The target is the tRNA threonylcarbamoyladenosine biosynthesis protein TsaE from Acidaminococcaceae.

Target sequence: MEYFCGNIETMEALGKLLGRLAKNGDVFCLCGELGAGKTLLCREIAMAQGVDASEINSPTFSIMNVYHGKMEIRHFDLYRLNTVEELENIGYGEYVGGEGLTLIEWADNFLEEMPEESLDIYIKIVPEGRLIQLLPNGERYLELCEEVEKNADFSH

Starting minibinder sequence: HNILSRLAREPDPELARREVAEYAEKFYEESLERIDRHFVERLAKAGGEDAEAVFALHVRKREQAGRRKVSFIEKGFKYLELFR

The two are predicted to dock like this:
Amino acid sequence: MEYFCGNIETMEALGKLLGRLAKNGDVFCLCGELGAGKTLLCREIAMAQGVDASEINSPTFSIMNVYHGKMEIRHFDLYRLNTVEELENIGYGEYVGGEGLTLIEWADNFLEEMPEESLDIYIKIVPEGRLIQLLPNGERYLELCEEVEKNADFSH
Amino acid sequence: HNILSRLAREPDPELARREVAEYAEKFYEESLERIDRHFVERLAKAGGEDAEAVFALHVRKREQAGRRKVSFIEKGFKYLELFR
């Protein structure tokens, strides 16, 4: 599944849609270079789940933030981590795949440690905006991608 | 640690794919070493009746590491396709 986002509003619309469709136990893995829009998408996903915008902060320094919306949302940023041992030390395995929604920025830094079943979200910077690719891993995420396609109303 | 972004820049796609597989083998071996170390530590703390649960967990963790190796190779090849 591939979507073109020519502006911020289109990125926000995609994030809102993903957040609306998210269900308990979902894991979203966000991959893309610095400034691609990972944090923007995570913010919109959390807001669509009822998290107050003032609660949402970048977890680049804290590594993980927890938000309380319609369900618990665990928002990771793995940018500053260098080893699997560091990932284990923050309790990553304890949180991933549990109840609630898990959002992981810079998941491609530790792709070998991501769950087998997840929605992998790739954000590529292109001259005219962003190219977003949704790669479903598992039946749940195939269903989620079908719902995104049915409800996508932004320029493709 | 983001080897995939580096390999996406490799001019030779066959070399890039081979290096993804080689990295996955290295990661897999390192994972088994950690899993085996944690098993020894957990077994040392377990009582006799808990030992079977510790062994069962150990087997599941090693099998999971093998599946993650395969998954990494598949995702790594897709990554190279998307970001080349």

All structures and binding changes come from a model's prediction of each variant's interface, and none is measured.

The first candidate combines N2L, in the binder's N-terminal loop, with H38Y in helix 2, and ranks worse than the starting design. Binder Asn2 hydrogen-bonds to target Asp108 and Asn109, which a leucine side chain cannot do, while His38 has no steady partner. The candidate is not placed on the target with confidence, and the effects of the two mutations cannot be separated. The starting design remains the template, the best design so far on which each candidate is built.

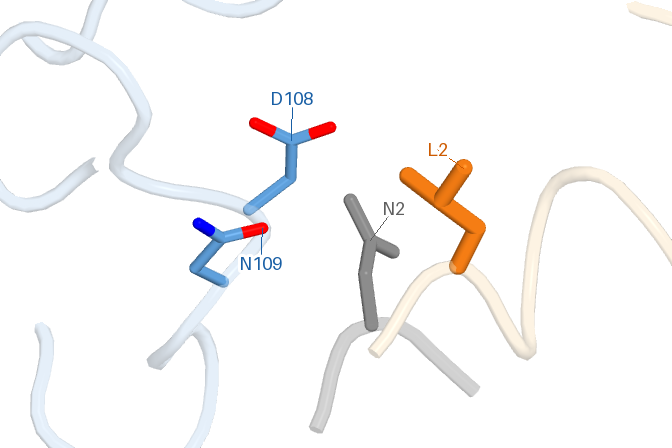
N2L beside target Asp108 and Asn109, with the old side chain in gray, the new one in orange and target residues in blue. Only one of the repeated predictions is pictured each time, with dashes for its possible hydrogen bonds; the text follows the consensus of the predictions, so the two can differ.

L82F, near the end of helix 3, is predicted to bind far more tightly. The leucine rests against target Tyr122 and Gln133. Phenylalanine keeps these contacts, extends across the target's strands to Ile123, Lys124 and Leu131, and forms a backbone hydrogen bond to Lys124. Nearby, binder Tyr79 gains a hydrogen bond to target Asp108, and binder Phe83 reaches target Cys31 and Ile123. The broad ring probably covers the sheet more fully and helps seat this end of the helix. L82F enters the template.

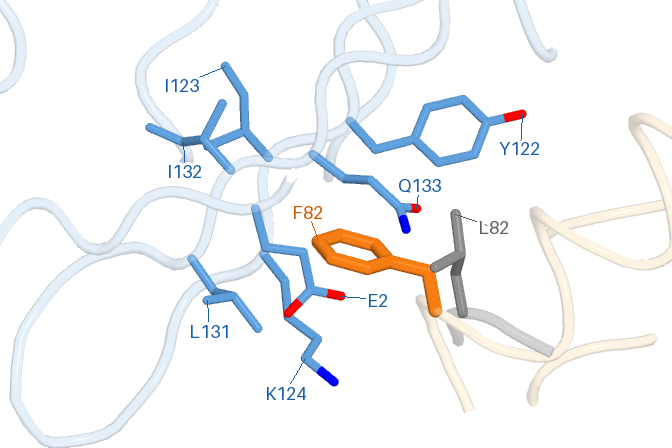
L82F with target Tyr122, Ile123, Lys124, Leu131 and Gln133.

With K75L in helix 3, the design falls far behind in the prediction. Binder Lys75 lies against target Leu111, donates a hydrogen bond to the backbone of Pro115 and forms a salt bridge with Asp120. Leucine offers hydrocarbon for packing but cannot make either polar interaction, which may be why no reliable binding arrangement emerges. The template keeps its lysine.

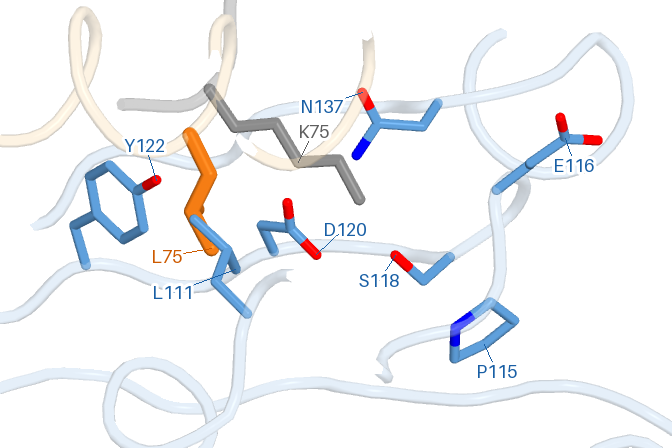
K75L laid onto the template's pose, near target Leu111, Pro115 and Asp120.

F72A and K75R, both in helix 3, are together predicted to be tolerated, ranking about level with the template. Binder Phe72 touches target Leu111 and Glu112, whereas alanine reaches only Leu111. Arg75 preserves the bonds to the target's Pro115 backbone and Asp120, adds a hydrogen bond to Ser118, and lies against Met114 and Asn137 in place of Leu111. Another long, positive side chain thus appears able to fill the lysine's role, although the two mutations could be offsetting each other. The template is unchanged.

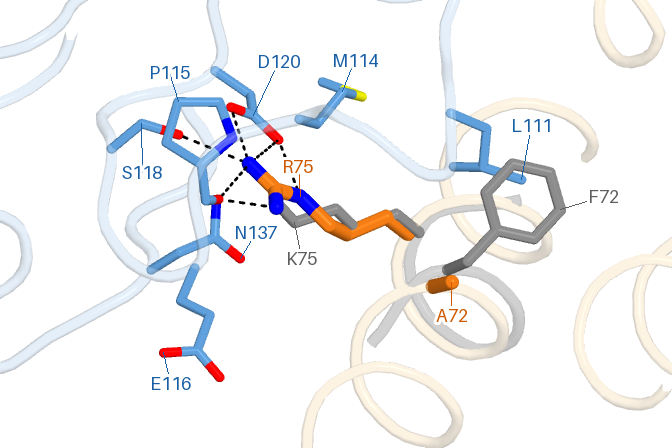
F72A and K75R with target Leu111, Met114, Pro115, Ser118, Asp120 and Asn137.

The candidate carrying K75Y ranks far worse and is set aside. Tyrosine has a hydroxyl that can donate a hydrogen bond, but it lacks the charge that pairs binder Lys75 with target Asp120. Its rigid ring may also be unable to follow the lysine's path toward the target's Pro115 backbone. The modelled complex is too uncertain to assign it any contacts.

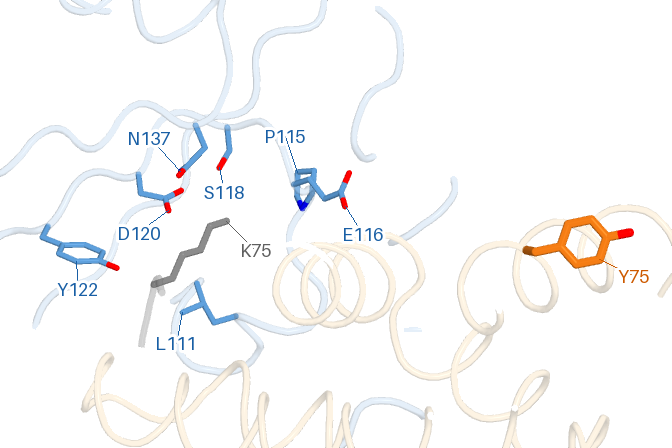
K75Y superimposed on the template's pose, with target Leu111, Pro115 and Asp120.

Pairing Y79F with F83L, toward the end of helix 3, is predicted to be severely damaging. Binder Tyr79 hydrogen-bonds to target Asp108 and leans on Tyr122, while binder Phe83 covers target Cys31, Gly32, Tyr122, Ile123 and Lys124. The mutations remove a hydroxyl from one position and an aromatic ring from the other, and the binder no longer docks convincingly. Either loss could be responsible, and neither mutation is kept.

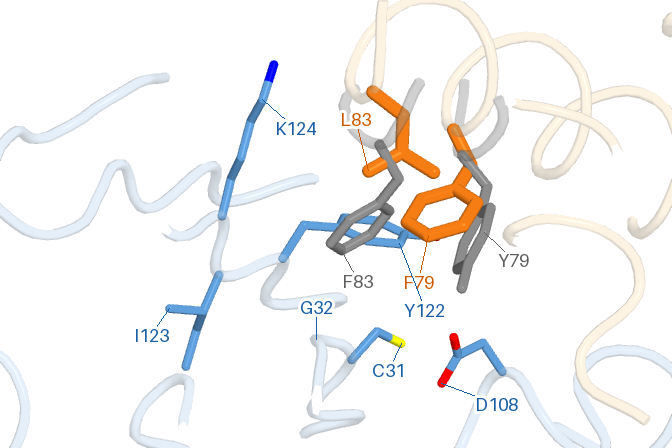
Y79F and F83L with target Cys31, Gly32, Asp108, Tyr122, Ile123 and Lys124.

F82Q is predicted to bind far more weakly than the template. Binder Phe82 spreads over the target's strands, including Tyr122, Leu131 and Gln133, whereas the glutamine variant has no well-defined position. A flexible, polar amide is probably a poor substitute for a flat hydrophobic face on this surface. Phe82 stays.

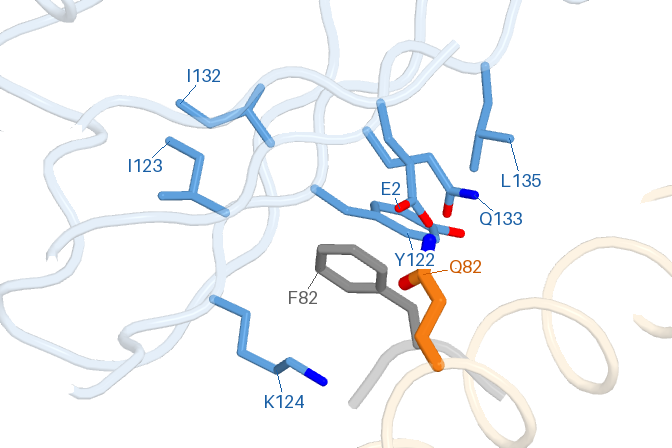
F82Q laid onto the template's pose, beside target Tyr122, Ile123, Lys124 and Gln133.

Y79Q comes out far behind in the prediction and is not retained. Glutamine could in principle hydrogen-bond to target Asp108, as binder Tyr79 does, but it is shorter and has no ring to lay against target Asp108 and Tyr122. The model finds no dependable placement for this candidate. The result suggests that a polar group is insufficient here without the reach or packing of tyrosine.

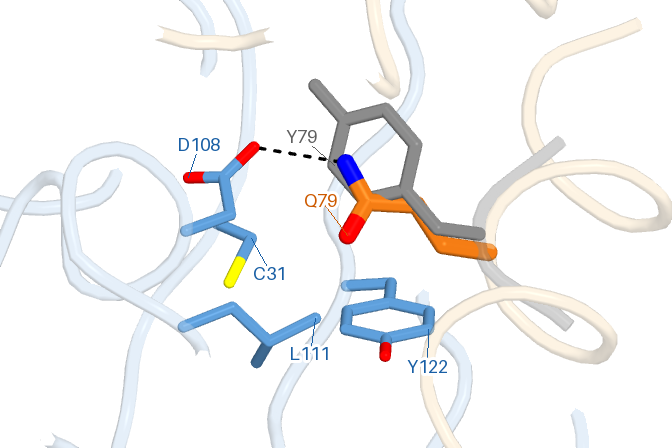
Y79Q with target Cys31, Asp108, Leu111 and Tyr122.

On its own, F72A ranks better. As before, the alanine keeps contact with target Leu111 and gives up Glu112. Around it, binder Tyr23 gains contact with target Leu111, binder Arg68 forms a backbone hydrogen bond to target Glu116, and binder Lys75 shifts its packing from target Leu111 to Met114. Binder Arg67 loses its salt bridge to Glu116. Removing the bulky ring may let neighboring residues settle more comfortably against the target. Since the same mutation brings no gain alongside K75R, arginine may carry some cost relative to lysine. F72A joins L82F in the template.

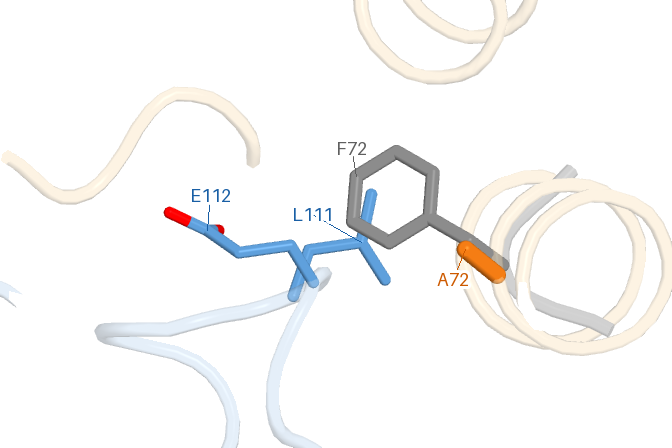
F72A next to target Leu111 and Glu112.

The next candidate carries R67E and F82I, both in helix 3, and ranks far worse. Binder Arg67 only grazes target Glu116 in the template, but glutamate puts a second negative charge close to it. Ile82 retains contact with target Tyr122 and Gln133 and the backbone hydrogen bond to Lys124, yet loses the ring's packing against Ile123, Lys124 and Leu131. Binder His1 also parts from target Asn82, and binder Tyr79 from target Tyr122. Charge repulsion and reduced coverage of the sheet may both contribute, and the pair is dropped.

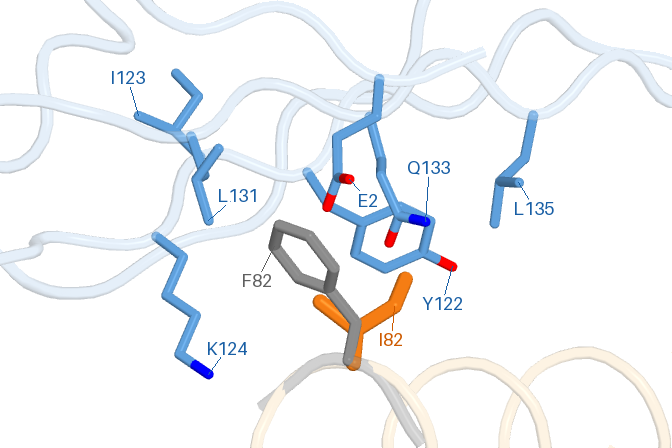
F82I with target Tyr122, Ile123, Lys124, Leu131 and Gln133.

K78F, in helix 3, is predicted to be strongly damaging. Binder Lys78 rests against target Leu135, a hydrophobic contact that phenylalanine might be expected to maintain, yet the variant cannot be positioned with any certainty. The contacts do not explain so large an effect. The template retains Lys78.

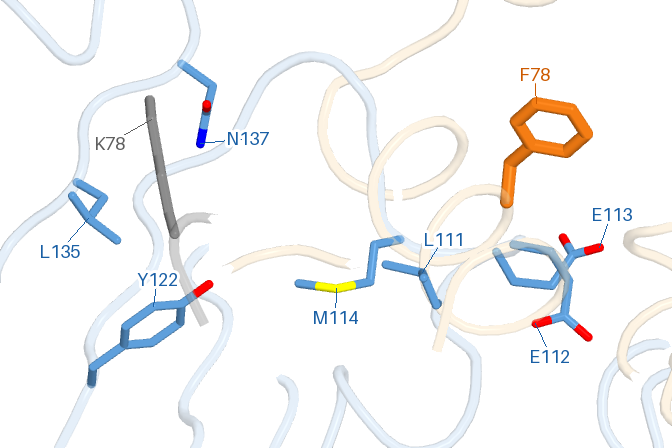
K78F overlaid on the template's pose, with target Tyr122, Leu135 and Asn137.

K75G puts the candidate far behind in the prediction. In the current template, binder Lys75 touches target Met114, hydrogen-bonds to Ser118 and the Pro115 backbone, and pairs with Asp120. Glycine has no side chain to supply these interactions and may also loosen helix 3. No trustworthy complex results, and the mutation is discarded.

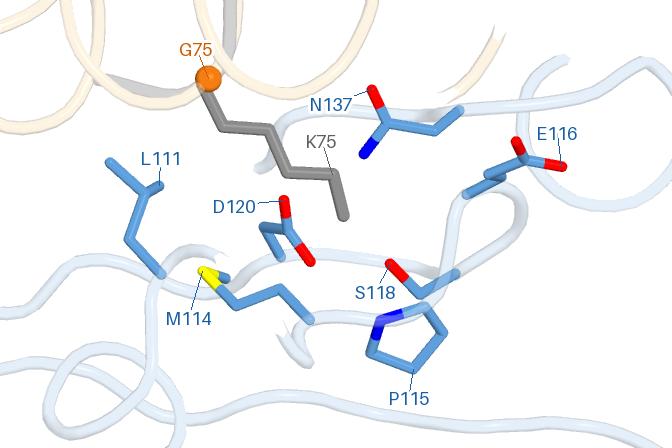
K75G laid onto the template's pose, near target Met114, Pro115, Ser118 and Asp120.

A candidate with L4G in helix 1 and K75A in helix 3 is predicted to bind much more weakly. Glycine removes the side chain with which binder Leu4 meets target Leu111, and alanine cannot reproduce the lysine's bonds to target Pro115, Ser118 and Asp120. The binding arrangement is unresolved. Earlier results suggest that losing Lys75 could be enough, so the importance of Leu4 remains unknown. Both original residues stay.

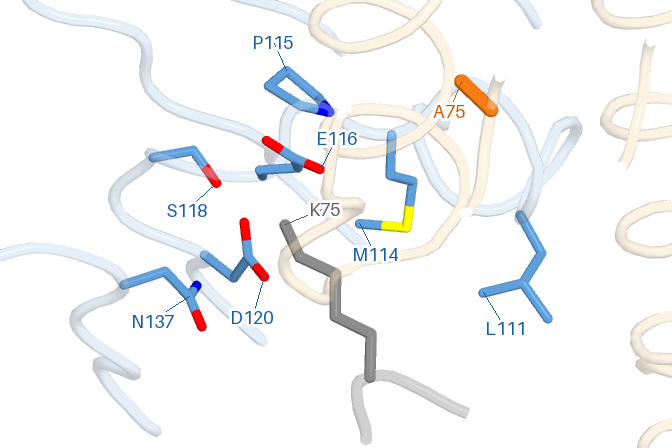
K75A superimposed on the template's pose, with target Leu111, Pro115, Ser118 and Asp120.

N2S, in the N-terminal loop, is predicted to be tolerated, with essentially no change in rank. Serine still touches target Asn109 but lacks the asparagine's hydrogen bonds to Asp108 and Asn109, and binder His1 loses its contacts with target Asn82. These interactions seem to contribute little, perhaps because polar groups at a chain end can bond to water about as well. With no gain, the template keeps Asn2.

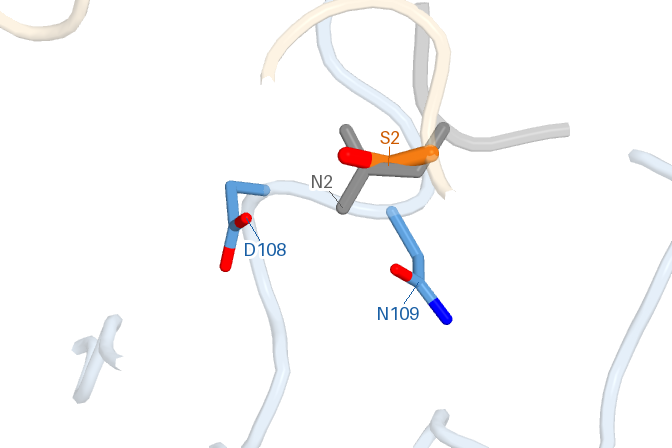
N2S beside target Asp108 and Asn109.

Combining F27L in helix 2 with F82I in helix 3 gives a candidate that ranks worse. Binder Leu27 contacts target Glu112 as the phenylalanine does, while Ile82 again loses packing against target Ile123, Lys124 and Leu131. Binder Arg34 gains contact with target Val84 and a salt bridge to Glu88, but binder Tyr23 loses its hydrogen bond to target Glu112, and binder His1 leaves target Asn82. The smaller footprint at position 82 is a plausible cause, although F82I is not tested alone. Neither mutation is carried forward.

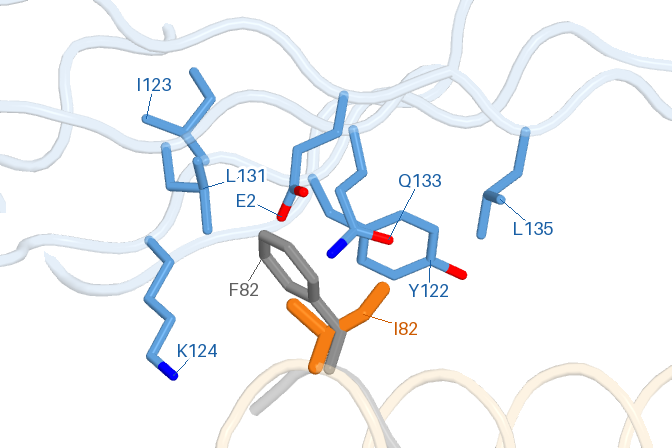
F82I among target Tyr122, Ile123, Lys124, Leu131, Gln133 and Leu135.

For K75I, the prediction is of far weaker binding, and the template stands. Isoleucine is branched and uncharged, with no side-chain donor to replace the lysine's bonds to target Pro115, Ser118 and Asp120. The model cannot settle on a placement for it. As with leucine, hydrophobic bulk apparently does not compensate for the missing charged tip.

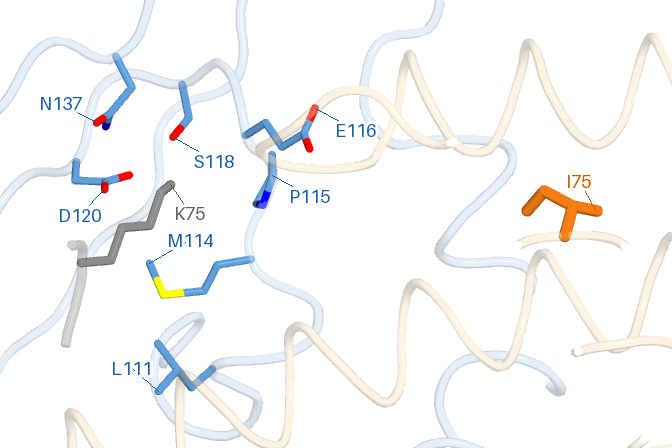
K75I overlaid on the template's pose, beside target Met114, Pro115, Ser118 and Asp120.

Y23H and F27H, one turn apart on helix 2, together come out ahead in the prediction. Binder His23 keeps the tyrosine's hydrogen bond to target Glu112 but gives up its packing against Leu111 and Glu112. Where Phe27 only rests on target Glu112, His27 also touches Glu113 and hydrogen-bonds to it. Binder Arg34 gains contact with target Val84 and a salt bridge to Glu88, and binder Leu4 reaches target Asp108, although some hydrogen bonds from binder His1 and Arg68 are lost. Small polar rings probably suit this acidic patch, but the gain cannot be assigned to either histidine alone. Both enter the template.

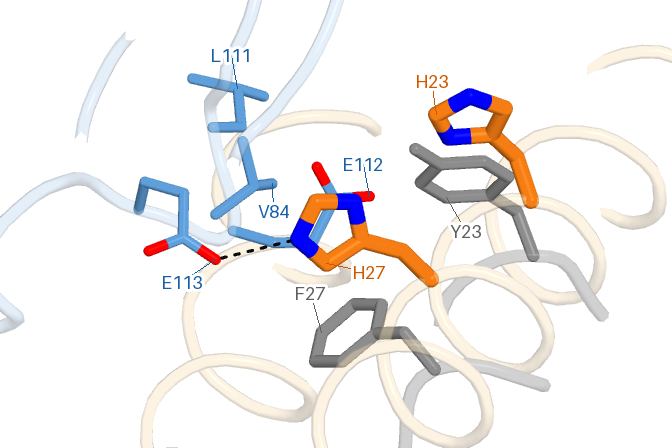
Y23H and F27H with target Val84, Leu111, Glu112 and Glu113.

Applied to this updated template, K75Y ranks far worse. Binder Lys75 now lies against target Leu111 and makes a backbone hydrogen bond to Tyr122, while retaining its bonds to Pro115, Ser118 and Asp120. The tyrosine variant again lacks a credible docked position, suggesting that the changes elsewhere have not relieved the need for a positive charge here. It is not adopted.

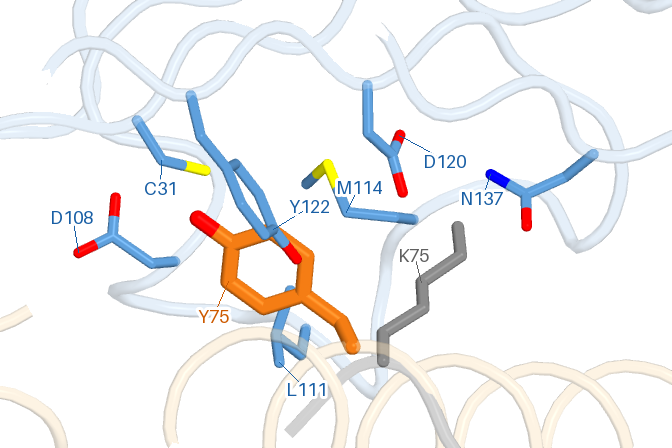
K75Y laid onto the template's pose, with target Leu111, Met114, Asp120 and Tyr122.

K75W is predicted to be highly damaging. Tryptophan has a large packing surface and a ring NH that can donate a hydrogen bond, but it cannot replace the salt bridge from binder Lys75 to target Asp120, and it may crowd the site. Its own contacts cannot be read from the uncertain model. The template keeps Lys75.

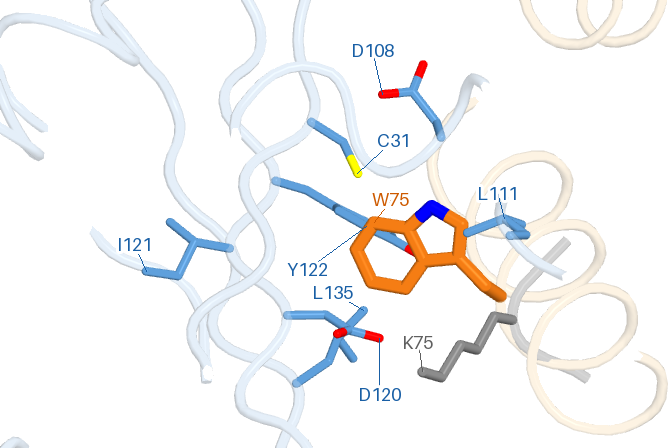
K75W superimposed on the template's pose, near target Leu111, Asp120 and Tyr122.

The best design overall carries Y23H, F27H, F72A and L82F. It ranks far better than the starting design, and its interface is predicted with confidence.

Final sequence: HNILSRLAREPDPELARREVAEHAEKHYEESLERIDRHFVERLAKAGGEDAEAVFALHVRKREQAGRRKVSAIEKGFKYLEFFR

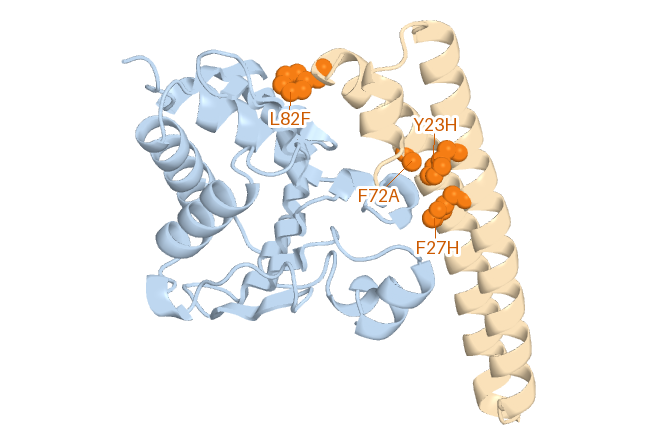
The whole final complex, with the target in pale blue, the binder in pale orange and the side chains changed by Y23H, F27H, F72A and L82F as orange spheres.

The predictions favor a binder that holds this target mainly through helix 3. Position 75 calls for a long, positive side chain that pairs with target Asp120 and hydrogen-bonds to Ser118 and the Pro115 backbone. Lysine is preferred, and arginine is tolerated in the company of F72A. At the end of the helix, aromatic side chains are favored: binder Phe82 across the target's strands, Tyr79 against target Asp108 and Tyr122, and probably Phe83, which is changed only together with Tyr79. Position 78 fares far better as lysine than as phenylalanine, and position 72 better as a small alanine beside target Leu111.

On helix 2, the predictions favor histidines at positions 23 and 27, taken as a pair, to hydrogen-bond with target Glu112 and Glu113. The hydrogen bonds of binder Asn2 appear dispensable. The clearest changes to avoid are uncharged residues at position 75, whether small, aliphatic or aromatic, glutamine at 79 or 82, and phenylalanine at 78. Isoleucine at 82 and a negative charge at 67, next to target Glu116, also appear disfavored, though that evidence comes only from paired mutations.